Designing a nanobody against an N-acetyltransferase domain-containing protein

Target sequence: MDIHKLTEEEANEISTWTYDEPYTLYSFSGDAEVIEELLDGTYYGCCGENGEFIGYFCFGENAQVPGGRDANLYRGEDVVDIGLGMKPELTGKGMGEIFFQAGIAFATEELNSKMFRLSVATFNKRAIRLYKNIGFQVGPLFLSRGREFMLMEYERPSV

Starting nanobody: EVQLVESGGGLVQPGGSLTLSCAASGFTFSIFKMAWYRQAPGKKRELVAGITRGGITNYADSVKGRFTISRDNAKNSVYLQMNSLRAEDTAVYYCAAREPILYGYPEPRRYWGQGTLVTVSS

Computed backbone of the complex, before any changes:
């Protein structure tokens, strides 16, 4: 997989993405403010071997969930927070682990980090299972916008 | 607790200049979009200027070329330089902060200051 700074074409596509219930919280409004933020240098696009656009990553404090920030749960200076989203029509097709592992590998190499953190809505049992299988450990629960999230952390093994 | 505190409002003559400041606390300022809105008596609140976390700016047509928004992430502050002021610029000016778009559907949360009055004398 190829991970690169998000392009204008990719940002335009992402701004149109909508997800069905219960995943609607991951959708975008499609307005110009969305495009401006997607192109501000904090987002990365991911393409497959055939050049197909698969999804995006966002690393750092801008990937933190508002409710978790409000609760002061994002502690530690060496931990990279991960935000991500796959193209809606590609979700549920067994690509989630390969996609996520590519993002971890990129952050390890390009951001020089071995400590990772993410926040996942607790209704998303498939994603939680995937993260546990990779080695993420369950952490605190918190509310954000009336939705329950689970904070999870992972230290990538040296070998 | 989120706080946005505006300052720098006052009485100014037409053609004059004024600088508004907004000091922010209680959130990670550097990743929020910041904006100035205004509300004249009997009118709806309107966007004046916005600035993204990456520094991309936008302006209402009525103020373009006269007003400049800027931010200083080290001081957790956003500014509005207002030049060539006109009577129609008279309003209460509000500082606003918007959360990042990630996890913000259907609409990212916005926070508002108390406002500062700008009066341009006729």
């Amino acid at each position: 997989m190829d991970i690169h700074k998000l392009t204008e074409e990719e940002a335009n596509e992402i701004s149109t993405w909508t997800y069905d219930e219960p995943y609607t919280l991951y959708s975008f409004s499609g307005d110009a403010e969305v495009i401006e933020e997607l192109l501000d240098g904090t987002y990365y696009g991911c393409c497959g071997e055939n050049g197909e656009f698969i999804g995006y990553f966002c690393f750092g404090e801008n990937a933190q969930v508002p409710g978790g920030r409000d609760a002061n749960l994002y502690r530690g200076e060496d931990v990279v927070d991960i935000g991500l989203g796959m193209k809606p029509e590609l979700t549920g097709k067994g690509m989630g682990e390969i996609f996520f592992q590519a993002g971890i590998a990129f952050a390890t190499e390009e951001l020089n980090s071995k400590m990772f953190r993410l926040s996942v809505a607790t209704f998303n049992k498939r994603a939680i299972r995937l993260y546990k299988n990779i080695g993420f450990q369950v952490g605190p629960l918190f509310l954000s916008r009336g939705r329950e999230f689970m904070l999870m952390e992972y230290e990538r093994p040296s070998v | 607790e989120v706080q946005l505190v505006e300052s720098g409002g006052g009485l100014v003559q037409p053609g004059g200049s004024l600088t508004l400041s907004c000091a922010a606390s209680g959130f990670t300022f550097s990743i929020f979009k910041m904006a100035w809105y205004r509300q004249a008596p009997g009118k709806k609140r309107e966007l004046v200027a916005g600035i993204t976390r990456g520094g991309i700016t936008n302006y209402a047509d009525s103020v373009k070329g006269r007003f400049t928004i800027s931010r200083d992430n080290a001081k957790n502050s956003v500014y509005l330089q207002m030049n060539s002021l006109r009577a129609e610029d008279t309003a209460v000016y509000y500082c606003a902060a918007r959360e990042p778009i990630l996890y913000g559907y259907p609409e990212p949360r916005r926070y508002w200051g108390q406002g500062t009055l700008v009066t341009v004398s006729s």

The site on this N-acetyltransferase domain-containing protein has a largely aromatic pocket (Phe28, Tyr43, Tyr56, Cys58), an acidic rim (Glu33, Glu36, Glu37, Asp40, Glu61, Asp70) and the basic Arg69 and Arg145. The nanobody reaches in mainly with CDR3, its third binding loop.

All structures here are modeled, so every binding effect is a prediction rather than a measurement. Numbering is sequential along each chain. Mutations are always in the binder, and each mutant builds on the running best, initially the starting nanobody.

1. In CDR3, Tyr103 rests against target Tyr26, Val65 and Phe149, the Gly104 backbone hydrogen-bonds to target Arg145, and Arg109 pairs with target Asp70. Does the p.Tyr103Phe, p.Gly104Tyr, p.Arg109Tyr mutant bind less well than the running best? Result: Yes, it is predicted to bind far less well. No reliable pose emerges. Losing glycine's flexibility or the salt bridge could be responsible.

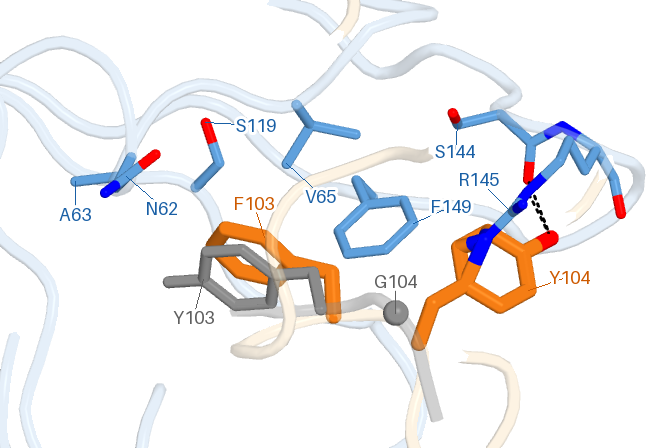
Mutations p.Tyr103Phe and p.Gly104Tyr near target Val65, Arg145 and Phe149, with old side chains gray, new ones orange and target residues blue. The close-ups each come from a single predicted structure, whose polar contacts are dashed; a bond that most other predictions lack is treated as absent in the text.

2. Also in CDR3, Leu102 touches target Tyr56, Cys58 and Ala63, while Arg110 pairs with target Glu33. What do p.Leu102Met and p.Arg110Tyr do to the strength of the complex? Result: They greatly weaken it in the prediction. The binder's placement becomes uncertain, though removing a positive charge beside the acidic rim is a plausible cost.

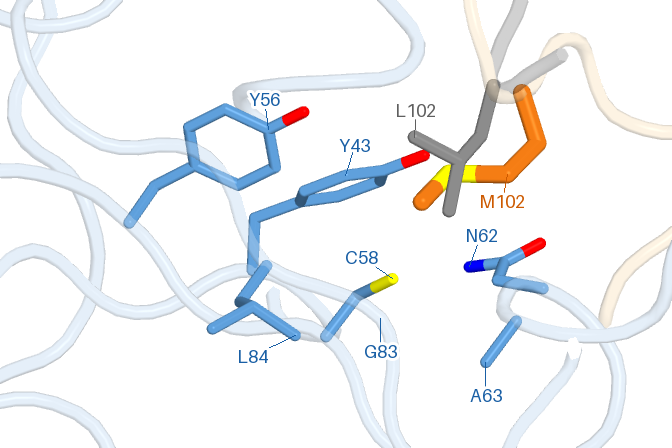
Mutation p.Leu102Met near target Tyr43, Tyr56 and Cys58.

3. Thr52 in CDR2 grazes target Glu36, and the backbone of Glu107 in CDR3 bonds to target Arg145. How would binding shift with p.Thr52Leu and p.Glu107Asp? Result: It would probably stay about the same, and neither is kept. Leu52 meets target Glu61 and Asp107 retains the backbone bond. New framework contacts with target Glu36 may offset the salt bridges that binder Lys33 loses.

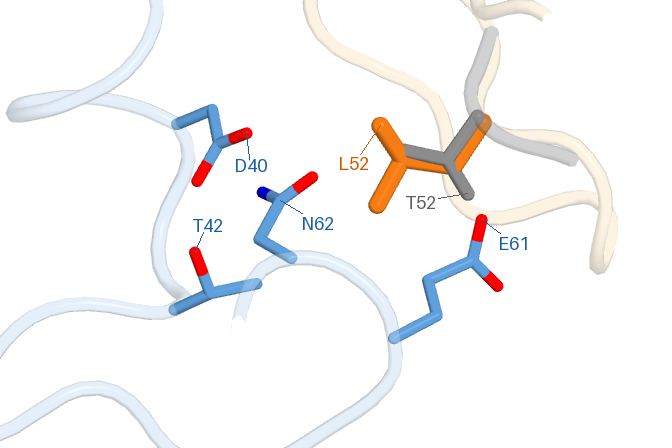
Mutation p.Thr52Leu near target Glu61 and Asn62, with the old binder overlaid on the new pose.

4. In CDR1, Thr28 brushes target Glu61 and Arg69, while Phe32 has no lasting contact. Which way does binding move with p.Thr28Gln and p.Phe32Val? Result: No clear change is predicted, so the running best stands. Gln28 hydrogen-bonds to target Glu61, but such a peripheral bond may do little more than replace one to water.

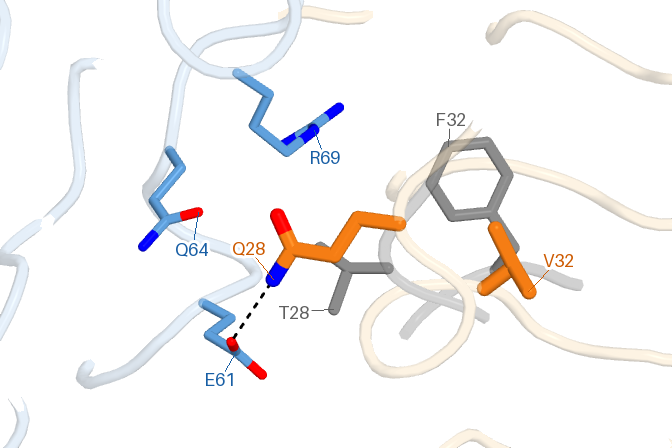
Mutations p.Thr28Gln and p.Phe32Val near target Glu61, Gln64 and Arg69.

5. Ile31 in CDR1 touches target Glu61, Asn62 and Arg69. Arg53 in CDR2 forms salt bridges with target Glu37 and Asp40, and Pro108 in CDR3 grazes target Arg145. Do p.Ile31Asn, p.Arg53Gly and p.Pro108Tyr leave the target bound more firmly? Result: Yes, far more firmly by prediction, making this the running best. The pose shifts: Asn31 lies against target Arg69, the Gly53 backbone bonds to target Glu61, Tyr108 hydrogen-bonds to target Glu33, and Lys33 switches to target Asp40. Removing the bulky arginine may allow a better fit, though no mutation is tested alone.

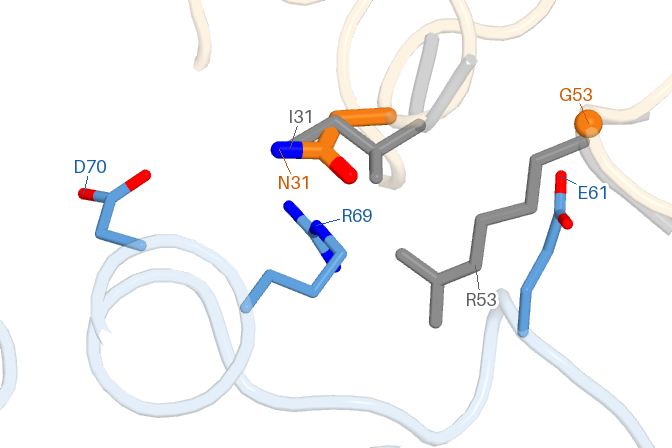
Mutations p.Arg53Gly and p.Ile31Asn near target Glu61 and Arg69, with the old binder overlaid on the new pose.

6. Asn31 touches target Arg69, and Arg98 in CDR3 pairs with target Glu37. Is the p.Asn31Phe, p.Arg98Thr mutant predicted to bind more strongly? Result: No, it is expected to bind more weakly. Phe31 keeps its partner, but Thr98 has none, and Arg109 loses its bridge to target Asp70. The missing charge pairs probably matter.

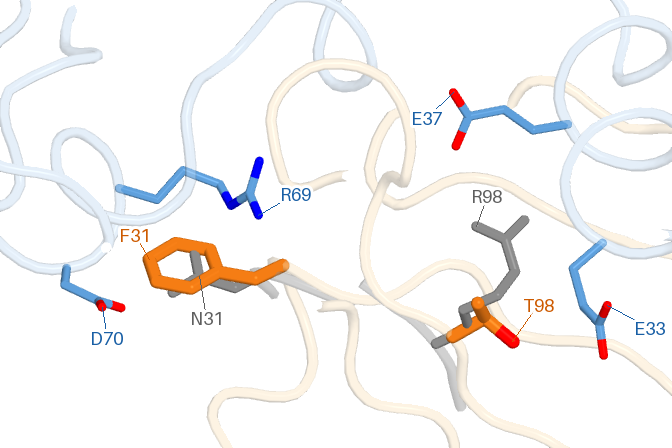
Mutations p.Asn31Phe and p.Arg98Thr near target Glu37 and Arg69.

7. Asn31 meets target Arg69, Asn58 in CDR2 meets target Asp40, and Ile101 in CDR3 nestles against target Glu33, Val34 and Glu37. Does the p.Asn31Gln, p.Asn58Arg, p.Ile101Arg mutant bind less well? Result: Yes, predicted binding is far poorer. There is no dependable pose to inspect. Despite the nearby acids, arginine may fit badly where isoleucine supplied nonpolar packing.

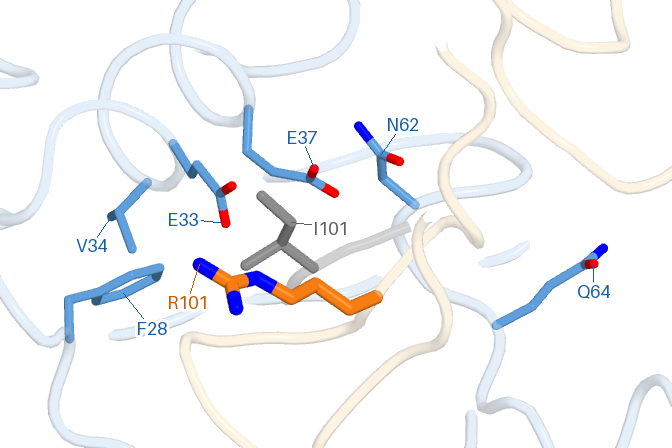
Mutation p.Ile101Arg near target Glu33, Val34 and Glu37.

8. Asn31 touches target Arg69, while Glu99 in CDR3 pairs with target Arg145 but sits near the like-charged target Asp70. What do p.Asn31Val and p.Glu99Lys do to the complex? Result: They are predicted to weaken it greatly. The pose is unresolved, but repulsion from target Arg145 could outweigh any attraction to the aspartate.

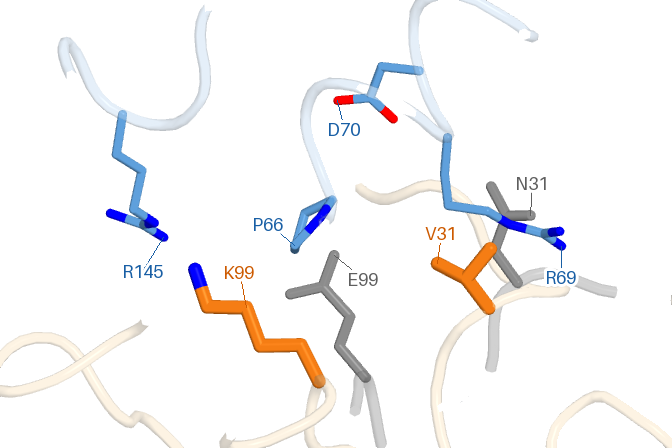
Mutations p.Glu99Lys and p.Asn31Val near target Arg69, Asp70 and Arg145.

9. Glu99 bridges to target Arg145, and Leu102 occupies the target's aromatic pocket. How would binding shift with p.Glu99Asp and p.Leu102Trp? Result: It would likely weaken sharply. Modeling finds no convincing placement. Tryptophan may overfill the pocket, and the shorter acid could also contribute.

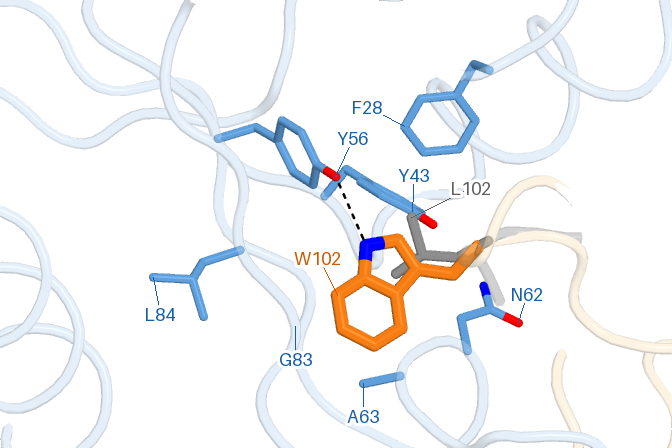
Mutation p.Leu102Trp near target Phe28, Tyr43 and Tyr56.

10. Leu102 contacts target Phe28, Tyr43, Tyr56 and Cys58, and Tyr103 contacts target Tyr26, Ala63, Val65 and Gly83. In which direction do p.Leu102Ile and p.Tyr103Phe move binding? Result: Downward, as computed binding deteriorates. Ile102 leaves target Tyr56 and Cys58 for Val34, Glu37 and Leu38, while Phe103 takes up target Tyr43 and Cys58. Binder Tyr105 and Tyr108 lose hydrogen bonds, suggesting that even conservative changes here disturb the loop.

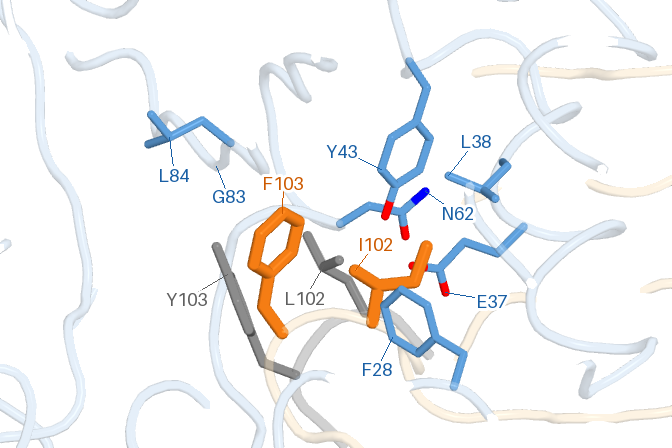
Mutations p.Tyr103Phe and p.Leu102Ile near target Phe28, Leu38 and Tyr43.

11. Thr52 skims target Asp40, Thr42 and Glu61, and Leu102 fills the pocket. Tyr105 in CDR3 lies on target Phe28 and Val34 and hydrogen-bonds to target Ser29 and Asp31. Would p.Thr52Asn, p.Leu102Gln and p.Tyr105His hold the target more firmly? Result: No, less firmly in the model. Asn52 touches target Glu61, Gln102 bonds to target Tyr43 but gives up most pocket packing, and His105 makes only glancing contact. The new bond probably cannot repay those losses.

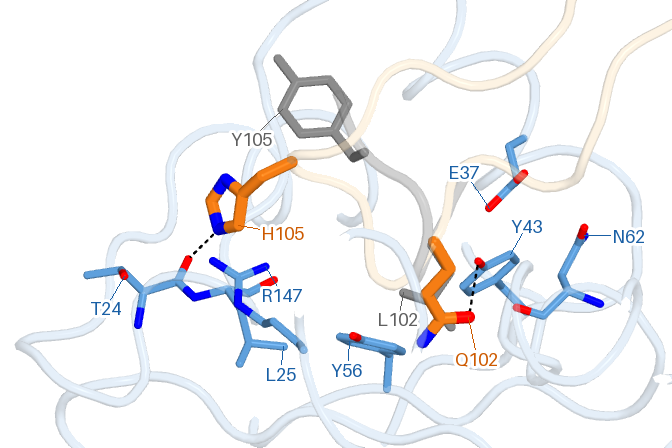
Mutations p.Leu102Gln and p.Tyr105His near target Tyr43, Tyr56 and Arg147.

12. Lys33 in CDR1 pairs with target Asp40, and Tyr105 bonds to target Ser29 and Asp31. Is the p.Lys33Thr, p.Tyr105Ile mutant predicted to bind more strongly? Result: No, the prediction is weaker binding. Thr33 only grazes target Asn62, and Ile105 keeps just target Phe28. Losing both the salt bridge and tyrosine's hydrogen bonds is the likely cost.

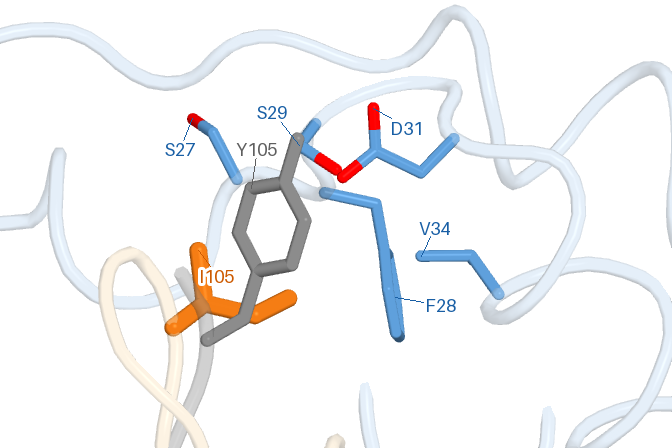
Mutation p.Tyr105Ile near target Phe28, Ser29 and Asp31.

13. The Gly53 backbone bonds to target Glu61, while Glu107 holds target Arg145 through both backbone and charge. Does the p.Gly53Ile, p.Glu107Asp mutant bind less well? Result: No, it is predicted to bind better and becomes the running best. Ile53 leans on target Glu61 and Arg69, and Asp107 keeps its backbone bond while trading the salt bridge for packing. Closer packing may help, but either mutation could be responsible.

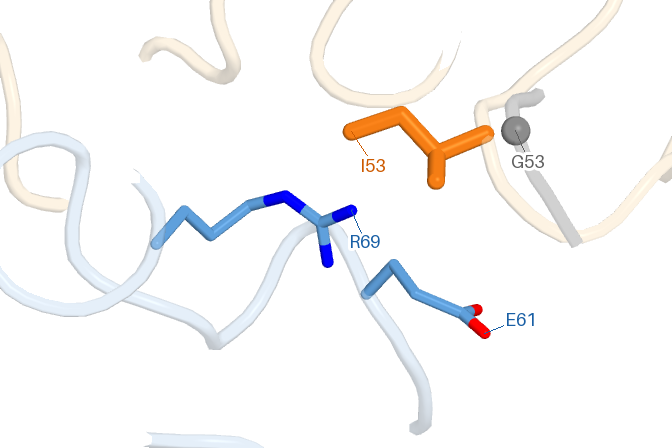
Mutation p.Gly53Ile near target Glu61 and Arg69.

14. Lys33 bridges to target Asp40, and Tyr108 hydrogen-bonds to target Glu33. What do p.Lys33Arg and p.Tyr108Asn do to the strength of the complex? Result: They weaken the modeled complex. Both interactions survive, so these contacts do not explain the drop. Binder Ile101 and Leu102 lose contacts, hinting at an indirect effect on CDR3.

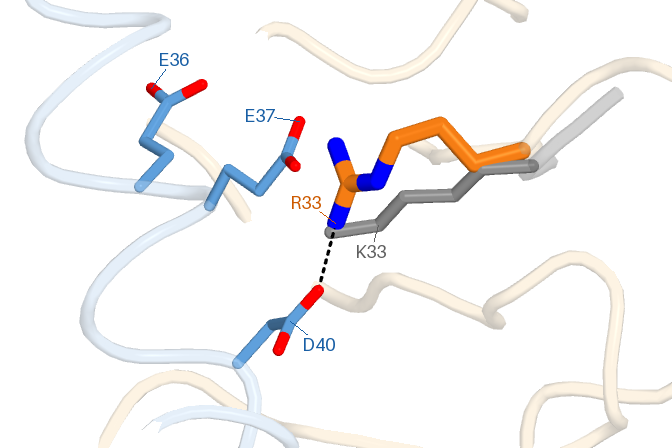
Mutation p.Lys33Arg near target Glu36, Glu37 and Asp40.

15. Asn31 hydrogen-bonds to target Arg69, and Pro100 in CDR3 rests on target Asn62. How would binding shift with p.Asn31Ile and p.Pro100Ser? Result: It is expected to weaken greatly. Ile31 still touches target Arg69, bonding through its backbone, and Ser100 adds a bond to target Asn62. The contacts hardly explain so large a loss, but proline's rigidity may have supported the loop.

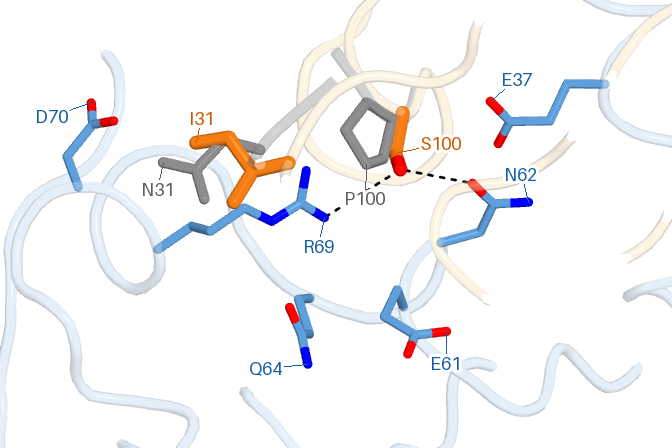
Mutations p.Pro100Ser and p.Asn31Ile near target Asn62 and Arg69.

16. Glu99 pairs with target Arg145 and Arg109 with target Asp70, each also near a like charge. Which way do p.Glu99Asp and p.Arg109Asn move binding? Result: Steeply downward, by prediction. Asp99 keeps its salt bridge, whereas Asn109 merely rests against target Arg145. Losing the bridge to target Asp70 may hurt, although both mutants carrying Asp99 fare poorly.

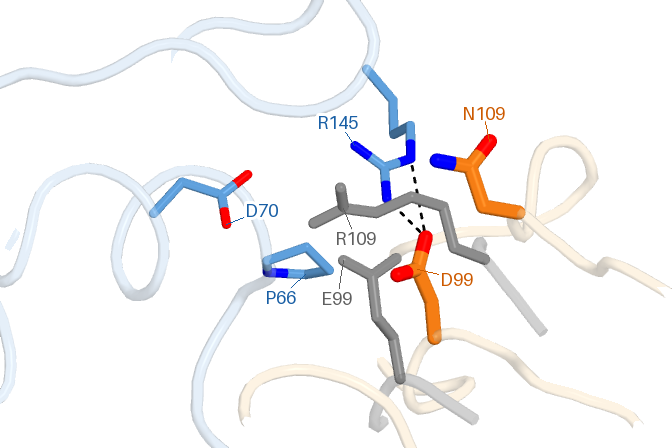
Mutations p.Glu99Asp and p.Arg109Asn near target Pro66, Asp70 and Arg145.

17. Thr52 brushes target Asp40, Thr42 and Asn62, and Ile53 lies against target Glu61 and Arg69. Do p.Thr52Leu and p.Ile53Gly leave the target bound more firmly? Result: Yes, firmer binding is predicted, and both are kept. Leu52 covers target Glu61 and Asn62, while the Gly53 and Gly54 backbones regain their bonds to target Glu61. Moving the bulk to position 52 seems to allow packing and hydrogen bonding together. Leu52 with Asp107 brings no gain in mutant 3, so any benefit probably depends on the shifted pose.

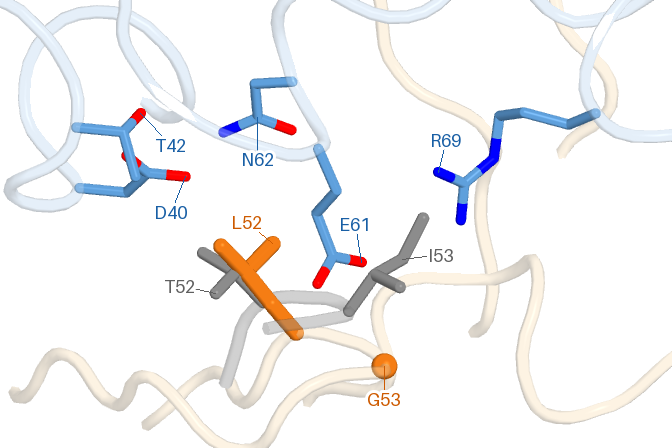
Mutations p.Thr52Leu and p.Ile53Gly near target Glu61, Asn62 and Arg69.

Mutant 17 is the best overall, with a confidently modeled interface and far better predicted binding than the start. It carries p.Ile31Asn, p.Thr52Leu, p.Arg53Gly, p.Glu107Asp and p.Pro108Tyr.

Final sequence: EVQLVESGGGLVQPGGSLTLSCAASGFTFSNFKMAWYRQAPGKKRELVAGILGGGITNYADSVKGRFTISRDNAKNSVYLQMNSLRAEDTAVYYCAAREPILYGYPDYRRYWGQGTLVTVSS

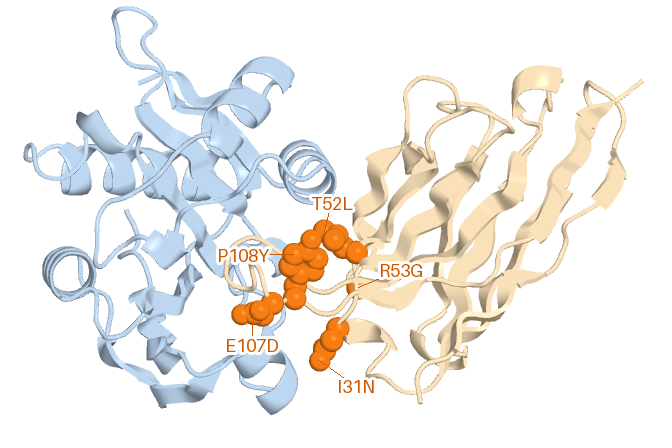
The final complex, with the target pale blue, the binder pale orange and side chains that differ from the start as orange spheres.

What does this target want? Because the mutations come in groups, preferences at single positions are inferences. The predictions favor a closely fitted CDR3: rigid Pro100, aliphatic Ile101 and Leu102 at the pocket, and tyrosines at 103, 105 and 108 that both pack and hydrogen-bond. Around it they favor matched charges, with binder Lys33, Arg98, Arg109 and Arg110 facing target Asp40, Glu37, Asp70 and Glu33 respectively, and binder Glu99 and Asp107 beside target Arg145.

Outside CDR3, they favor a small polar Asn31 against target Arg69, and a nonpolar Leu52 followed by glycines whose backbones reach target Glu61. They argue against stripping CDR3 of its arginines, charging position 101, reversing the charge at 99, or replacing Leu102 or Tyr105, even with similar residues.